User: A phenylalanine stands out at the largely helical site on my target, a carrier domain-containing protein from Streptomyces.

Target: MTAEAPITQRAISAVVQASIASELGLPEEERVDRRTAFVDLGLDSAALIGLAGAVTEELGFEVPTEWLFDHPTVHSLSAFLADALAAPEPARG

Starting minibinder: NNLANPGESREEAIERLFREYRDDVERSVDDAYRELGLLDEEEKRRIVEEALSAKGGGRRTINEIVRRIRRRKAQQ

The predicted pose of the binder on its target:
């Protein structure tokens, strides 16, 4: 067990999907498609900012709104975040 | 596949997104003030700036600010 990298892409995907459902007023069992672009899921500007903020809060790791432009689906964002959260600390200060 | 419109740079799309959000905040606060008969423009401006500076931001922040405006009126 590599105890220093606990969170998985699957767990992050669930957080992102729950945040999107909340922004869209959807029931929790209606998980949005992981490969549909955020804009095509119906998220407006306030919802996109809120999504980044909600994911930041849930993960305890800052997710700038700008990253939604680079990783515009649940799948791609969660893959990126899983890698970012698993990275060793390069500065051990 | 990107959040950018055709012909829009990433930076332009990000700026547009934040501009749209600012407009939403301003409109939401202005609507709440108008509905409640509140006329203090300086206070309204301060509340808008508070909302735009809040951590997290987004629809939740707009809703919380509007709810706080309504609570303060109800307590007068």
């Amino acid at each position: 067990m590599t105890a220093e990298a606990p969170i998985t892409q699957r767990a992050i995907s669930a957080v992102v999907q729950a945040s999107i459902a909340s922004e869209l007023g959807l029931p929790e069992e209606e998980r949005v498609d992981r490969r549909t672009a955020f804009v095509d899921l119906g998220l407006d500007s306030a919802a996109l900012i809120g999504l980044a903020g909600a994911v930041t809060e849930e993960l305890g790791f800052e997710v700038p709104t700008e990253w939604l432009f680079d990783h515009p689906t649940v799948h791609s964002l969660s893959a990126f975040l899983a890698d970012a959260l698993a990275a060793p600390e390069p500065a051990r200060g | 596949n990107n959040l950018a419109n055709p012909g829009e740079s990433r930076e332009e799309a990000i700026e547009r997104l934040f501009r749209e959000y600012r407009d939403d905040v301003e409109r939401s606060v202005d609507d709440a003030y108008r509905e409640l008969g509140l006329l203090d423009e300086e206070e309204k401006r301060r509340i808008v700036e508070e909302a735009l500076s809040a951590k997290g931001g987004g629809r939740r922040t707009i809703n919380e600010i509007v709810r706080r405006i309504r609570r303060r009126k109800a307590q007068q």

Is binding preserved, improved or reduced by I to S at binder position 14?

Expert: Reduced, by prediction. Every structure and binding effect here is computed rather than measured. I14, in helix 1, rests against the target's E66 and F69. Serine only grazes F69, and the binder's L17 and F18 lose contacts too, suggesting that isoleucine's bulk supports the surrounding packing.

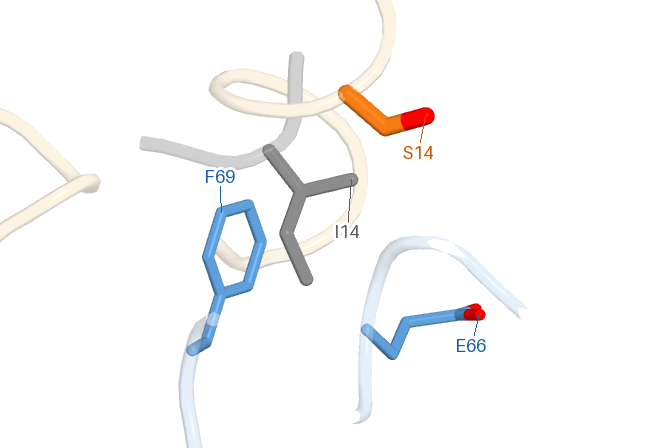
I to S at position 14 near target E66 and F69, with the old side chain gray, the new one orange and target residues blue. Each close-up shows one of several predicted models, with close polar atoms joined by dashes; the text follows the consensus of the predictions, so the two can differ.

User: Evaluate A to R at position 13 with G to H at position 57.

Expert: Predicted affinity decreases. Arginine loses A13's close fit against target F69, and the binder's L3 slips off target L68 and F69. Loop position 57 only brushes the target either way. Neither mutation can be blamed alone.

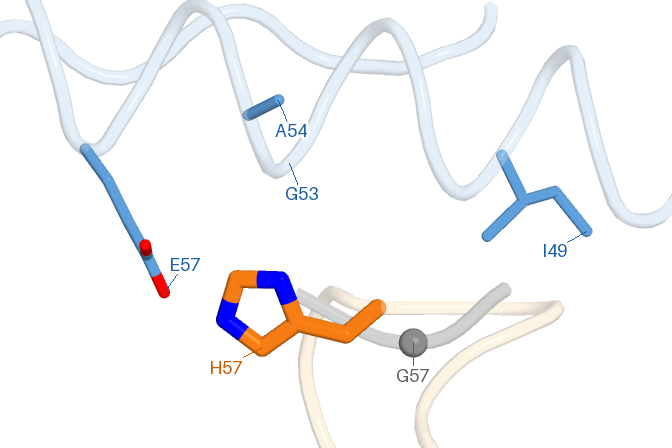
G to H at position 57, with target I49, G53, A54 and E57.

User: Is the variant with L to D at position 17 the better binder?

Expert: No, it is predicted far worse, with no reliable placement on the target. L17 sits among the target's S45, L48, I49, T65 and F69, and burying a charge in that mostly nonpolar patch is probably costly.

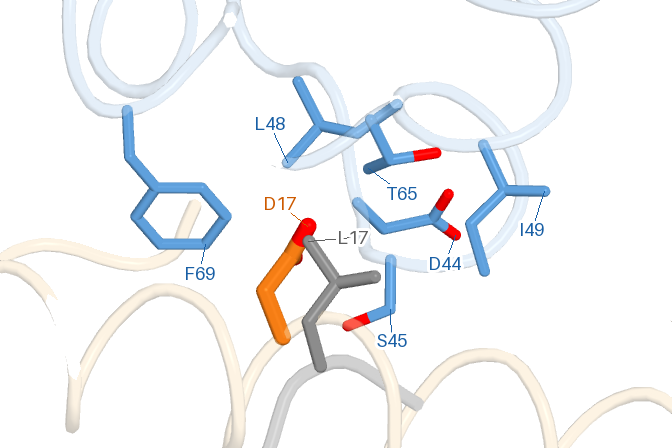
L to D at position 17, overlaid on the earlier pose, with target S45, L48, I49, T65 and F69.

User: Tell me whether D to M at position 24 with R to M at position 60 improves affinity.

Expert: No, predicted affinity drops sharply, and the pose becomes uncertain. D24 lies near the like-charged target D44, while R60 hardly reaches target E57. Those contacts don't explain the loss.

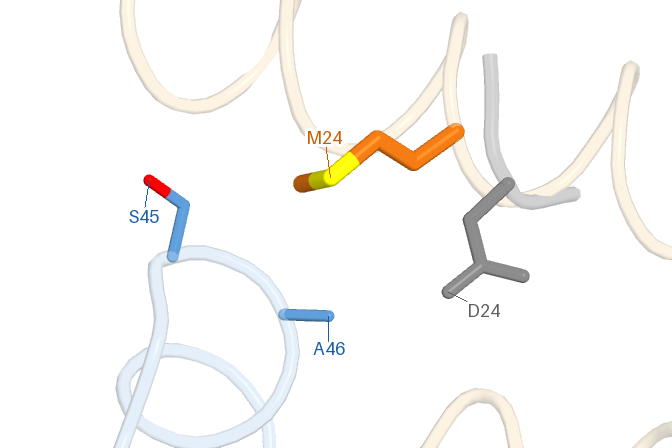
D to M at position 24, with target S45 and A46.

User: With Y to L at position 21, is binding less or more avid than in the best design so far?

Expert: Less avid, as modelled. Both side chains reach from helix 1 to the target's A46 and I49, though the binder's L17 loses target T65. The broader ring may fit this surface better.

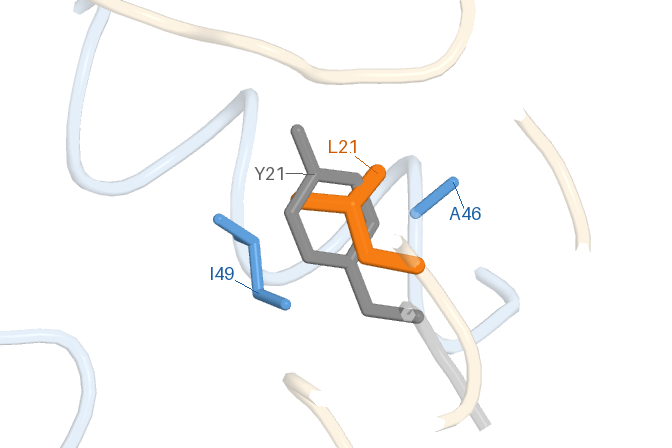
Y to L at position 21, with target A46 and I49.

User: What happens to binding after L to F at position 3 and R to H at position 59?

Expert: It is predicted to improve, making this the best design so far. In the opening loop, F3 keeps target V39, L48 and F69 but loses L68. In helix 3, H59 trades a backbone hydrogen bond with target A46 for a hydrogen bond to D44, and nestles against D44, A46 and A47. This trial doesn't separate the two mutations.

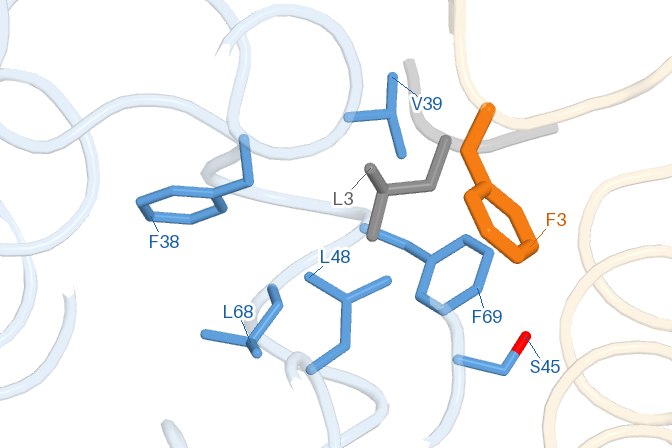
L to F at position 3, with target V39, L48, L68 and F69.

User: Evaluate F to I at position 3.

Expert: Predicted affinity increases, so I3 joins H59 in the best design so far. Isoleucine regains target L68 while keeping V39, L48 and F69, perhaps fitting where a ring is too bulky. The binder's R10 and R60 also gain hydrogen bonds to target E66 and E23, respectively, although its L17 loses some packing.

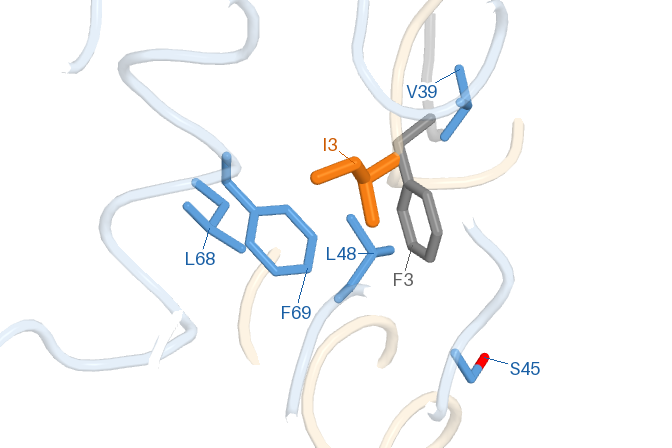
F to I at position 3, with target V39, L48, L68 and F69.

User: Does I to F at position 3 with R to H at position 10 make a better binder?

Expert: No, it is predicted far worse, without a dependable pose. Phenylalanine already trails isoleucine here. Histidine, shorter and mostly neutral, probably cannot replace R10's salt bridge to target D70 and hydrogen bond to the E66 backbone, but its share of the loss is unknown.

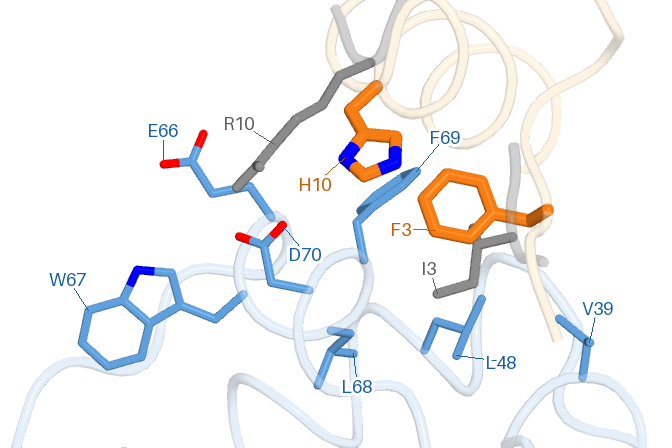
I to F at position 3 and R to H at position 10, overlaid on the earlier pose, with target V39, L48, E66, F69 and D70.

User: Does I to T at position 3 improve affinity?

Expert: No, computed affinity drops steeply. Threonine keeps target V39 and F69 but loses L48 and L68, and hydrogen bonds disappear elsewhere. Though branched like isoleucine, it seems too small and polar for this cluster.

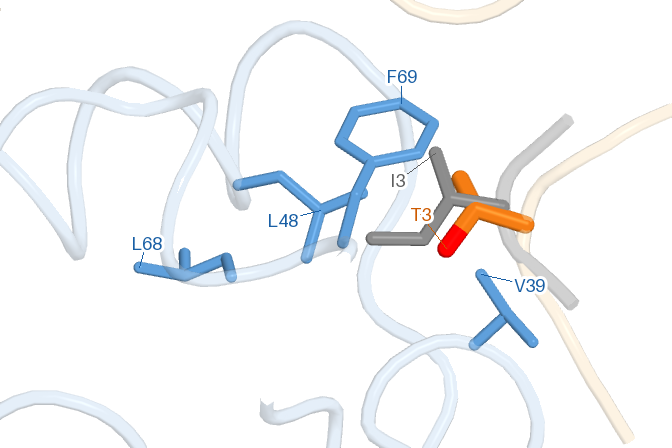
I to T at position 3, with target V39, L48, L68 and F69.

User: Does H to R at position 59 make binding less or more avid?

Expert: Much less avid, by prediction. Arginine forms a salt bridge with target D44 but stops fitting against D44 and A47, and the binder's R60 loses target E23 and A54. This isolates histidine's advantage, suggesting that compact fit matters more here than charge pairing.

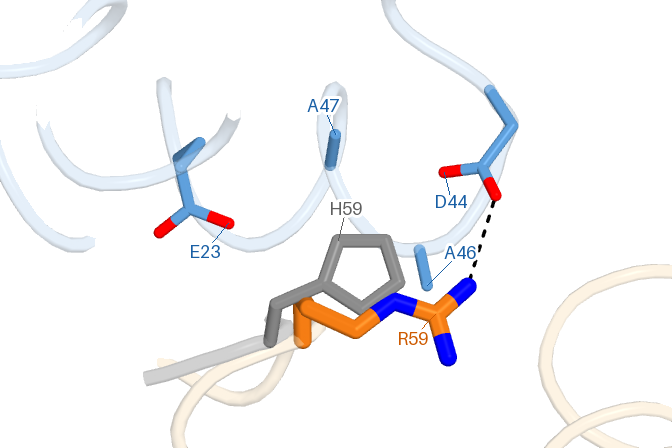
H to R at position 59, with target E23, D44, A46 and A47.

User: Is binding preserved, improved or reduced by N to F at position 2 with R to N at position 10?

Expert: Greatly reduced, as modelled. Loop position 2 only skims the target either way, while N10 loses arginine's bonds to target E66 and D70. That loss is a plausible cause, though the mutations come together.

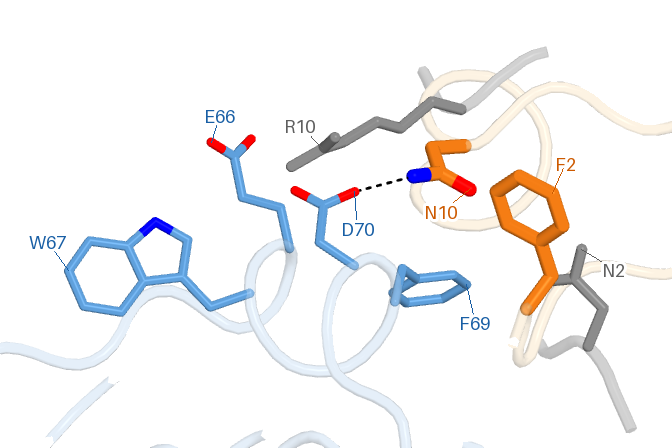
R to N at position 10 and N to F at position 2, with target E66, W67, F69 and D70.

User: Evaluate G to L at position 58.

Expert: Expected affinity decreases sharply, and no convincing complex emerges. This loop glycine lightly touches the target's E23, A46, I49 and G50. Leucine may crowd that space or disturb a turn that needs glycine's flexibility.

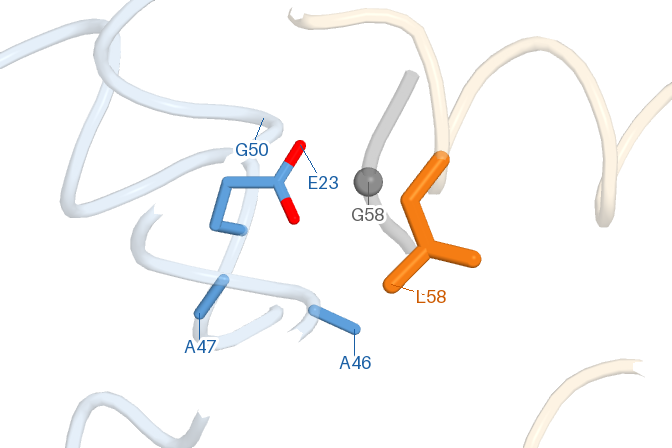
G to L at position 58, overlaid on the earlier pose, with target E23, A46, A47 and G50.

User: Is the binder better with L to D at position 17 and E to H at position 20?

Expert: No, it is predicted far worse and cannot be placed reliably. L17 contacts target S45, L48 and F69, and E20 hydrogen-bonds to S45. Aspartate at 17 is damaging alone in the earlier trial, so histidine's effect is unclear.

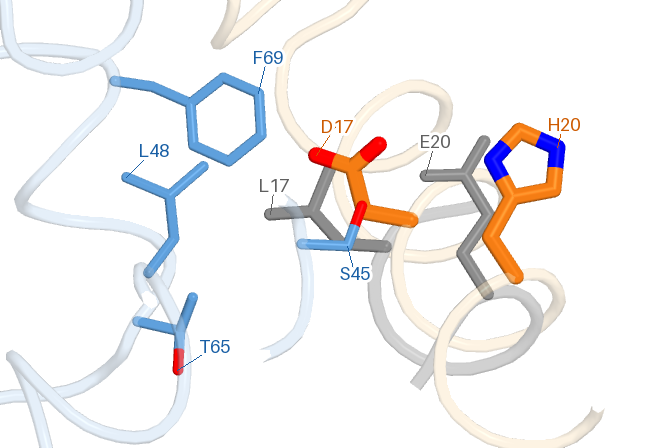
L to D at position 17 and E to H at position 20, overlaid on the earlier pose, with target S45, L48, T65 and F69.

User: Tell me whether I to V at position 3 with E to R at position 20 improves affinity.

Expert: No, predicted affinity falls a long way, leaving the pose in doubt. Valine offers less bulk to the cluster around target L48 and L68, and arginine reverses the charge beside target S45. Either or both could be responsible.

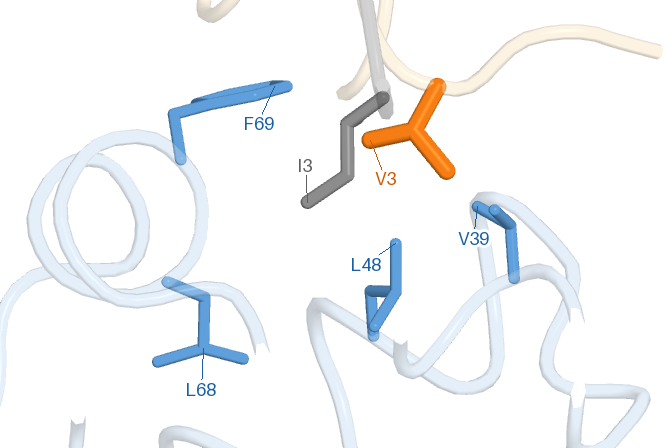
I to V at position 3, with target V39, L48, L68 and F69.

User: Is binding less or more avid with R to K at position 10 and H to R at position 59?

Expert: Far less avid, as computed. K10 forms salt bridges to target E66 and D70 but loses the backbone hydrogen bond, and R59 makes only a salt bridge to target D44. Since R59 alone causes a large drop, lysine is not necessarily harmful.

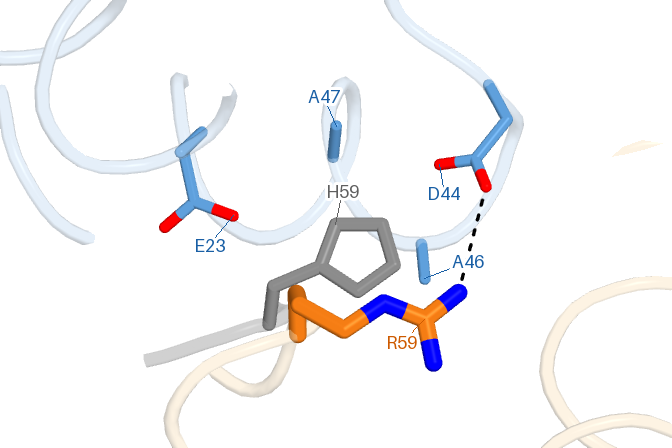
H to R at position 59, with target E23, D44, A46 and A47.

User: How does binding respond to K to G at position 55 with H to R at position 59?

Expert: It is predicted to be much reduced. Glycine gives up K55's faint loop contact with target E57. R59 again pairs with target D44 but loses histidine's packing there and on A47, which may be enough to explain the result.

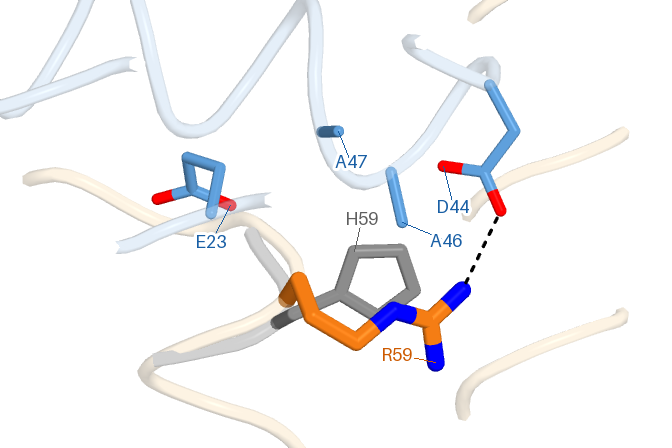
H to R at position 59, beside target E23, D44, A46 and A47.

User: Which design is best overall?

Expert: The one carrying L to I at position 3 and R to H at position 59. It is predicted to bind far better than the start, with a confidently modelled interface.

Final design: NNIANPGESREEAIERLFREYRDDVERSVDDAYRELGLLDEEEKRRIVEEALSAKGGGHRTINEIVRRIRRRKAQQ

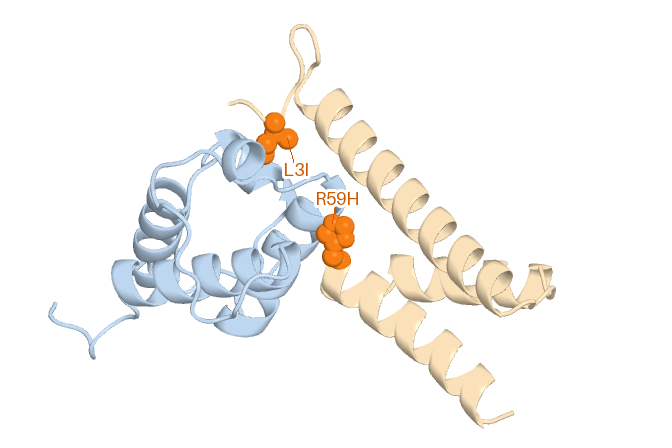
The final complex, with the target pale blue, the binder pale orange and the changed side chains, I3 and H59, as orange spheres.

User: What does this target want from a binder?

Expert: The predictions favor nonpolar cover for the target's surface around L48, I49 and F69: isoleucine at binder position 3, with I14, L17, F18 and aromatic Y21 along helix 1. They favor histidine over arginine at 59, against target D44, A46 and A47. The best design also keeps R10 paired with target D70 and E20 bonded to target S45, though neither is tested alone. The predictions argue against small polar residues at 3 or 14, a negative charge at 17 and bulk at 58.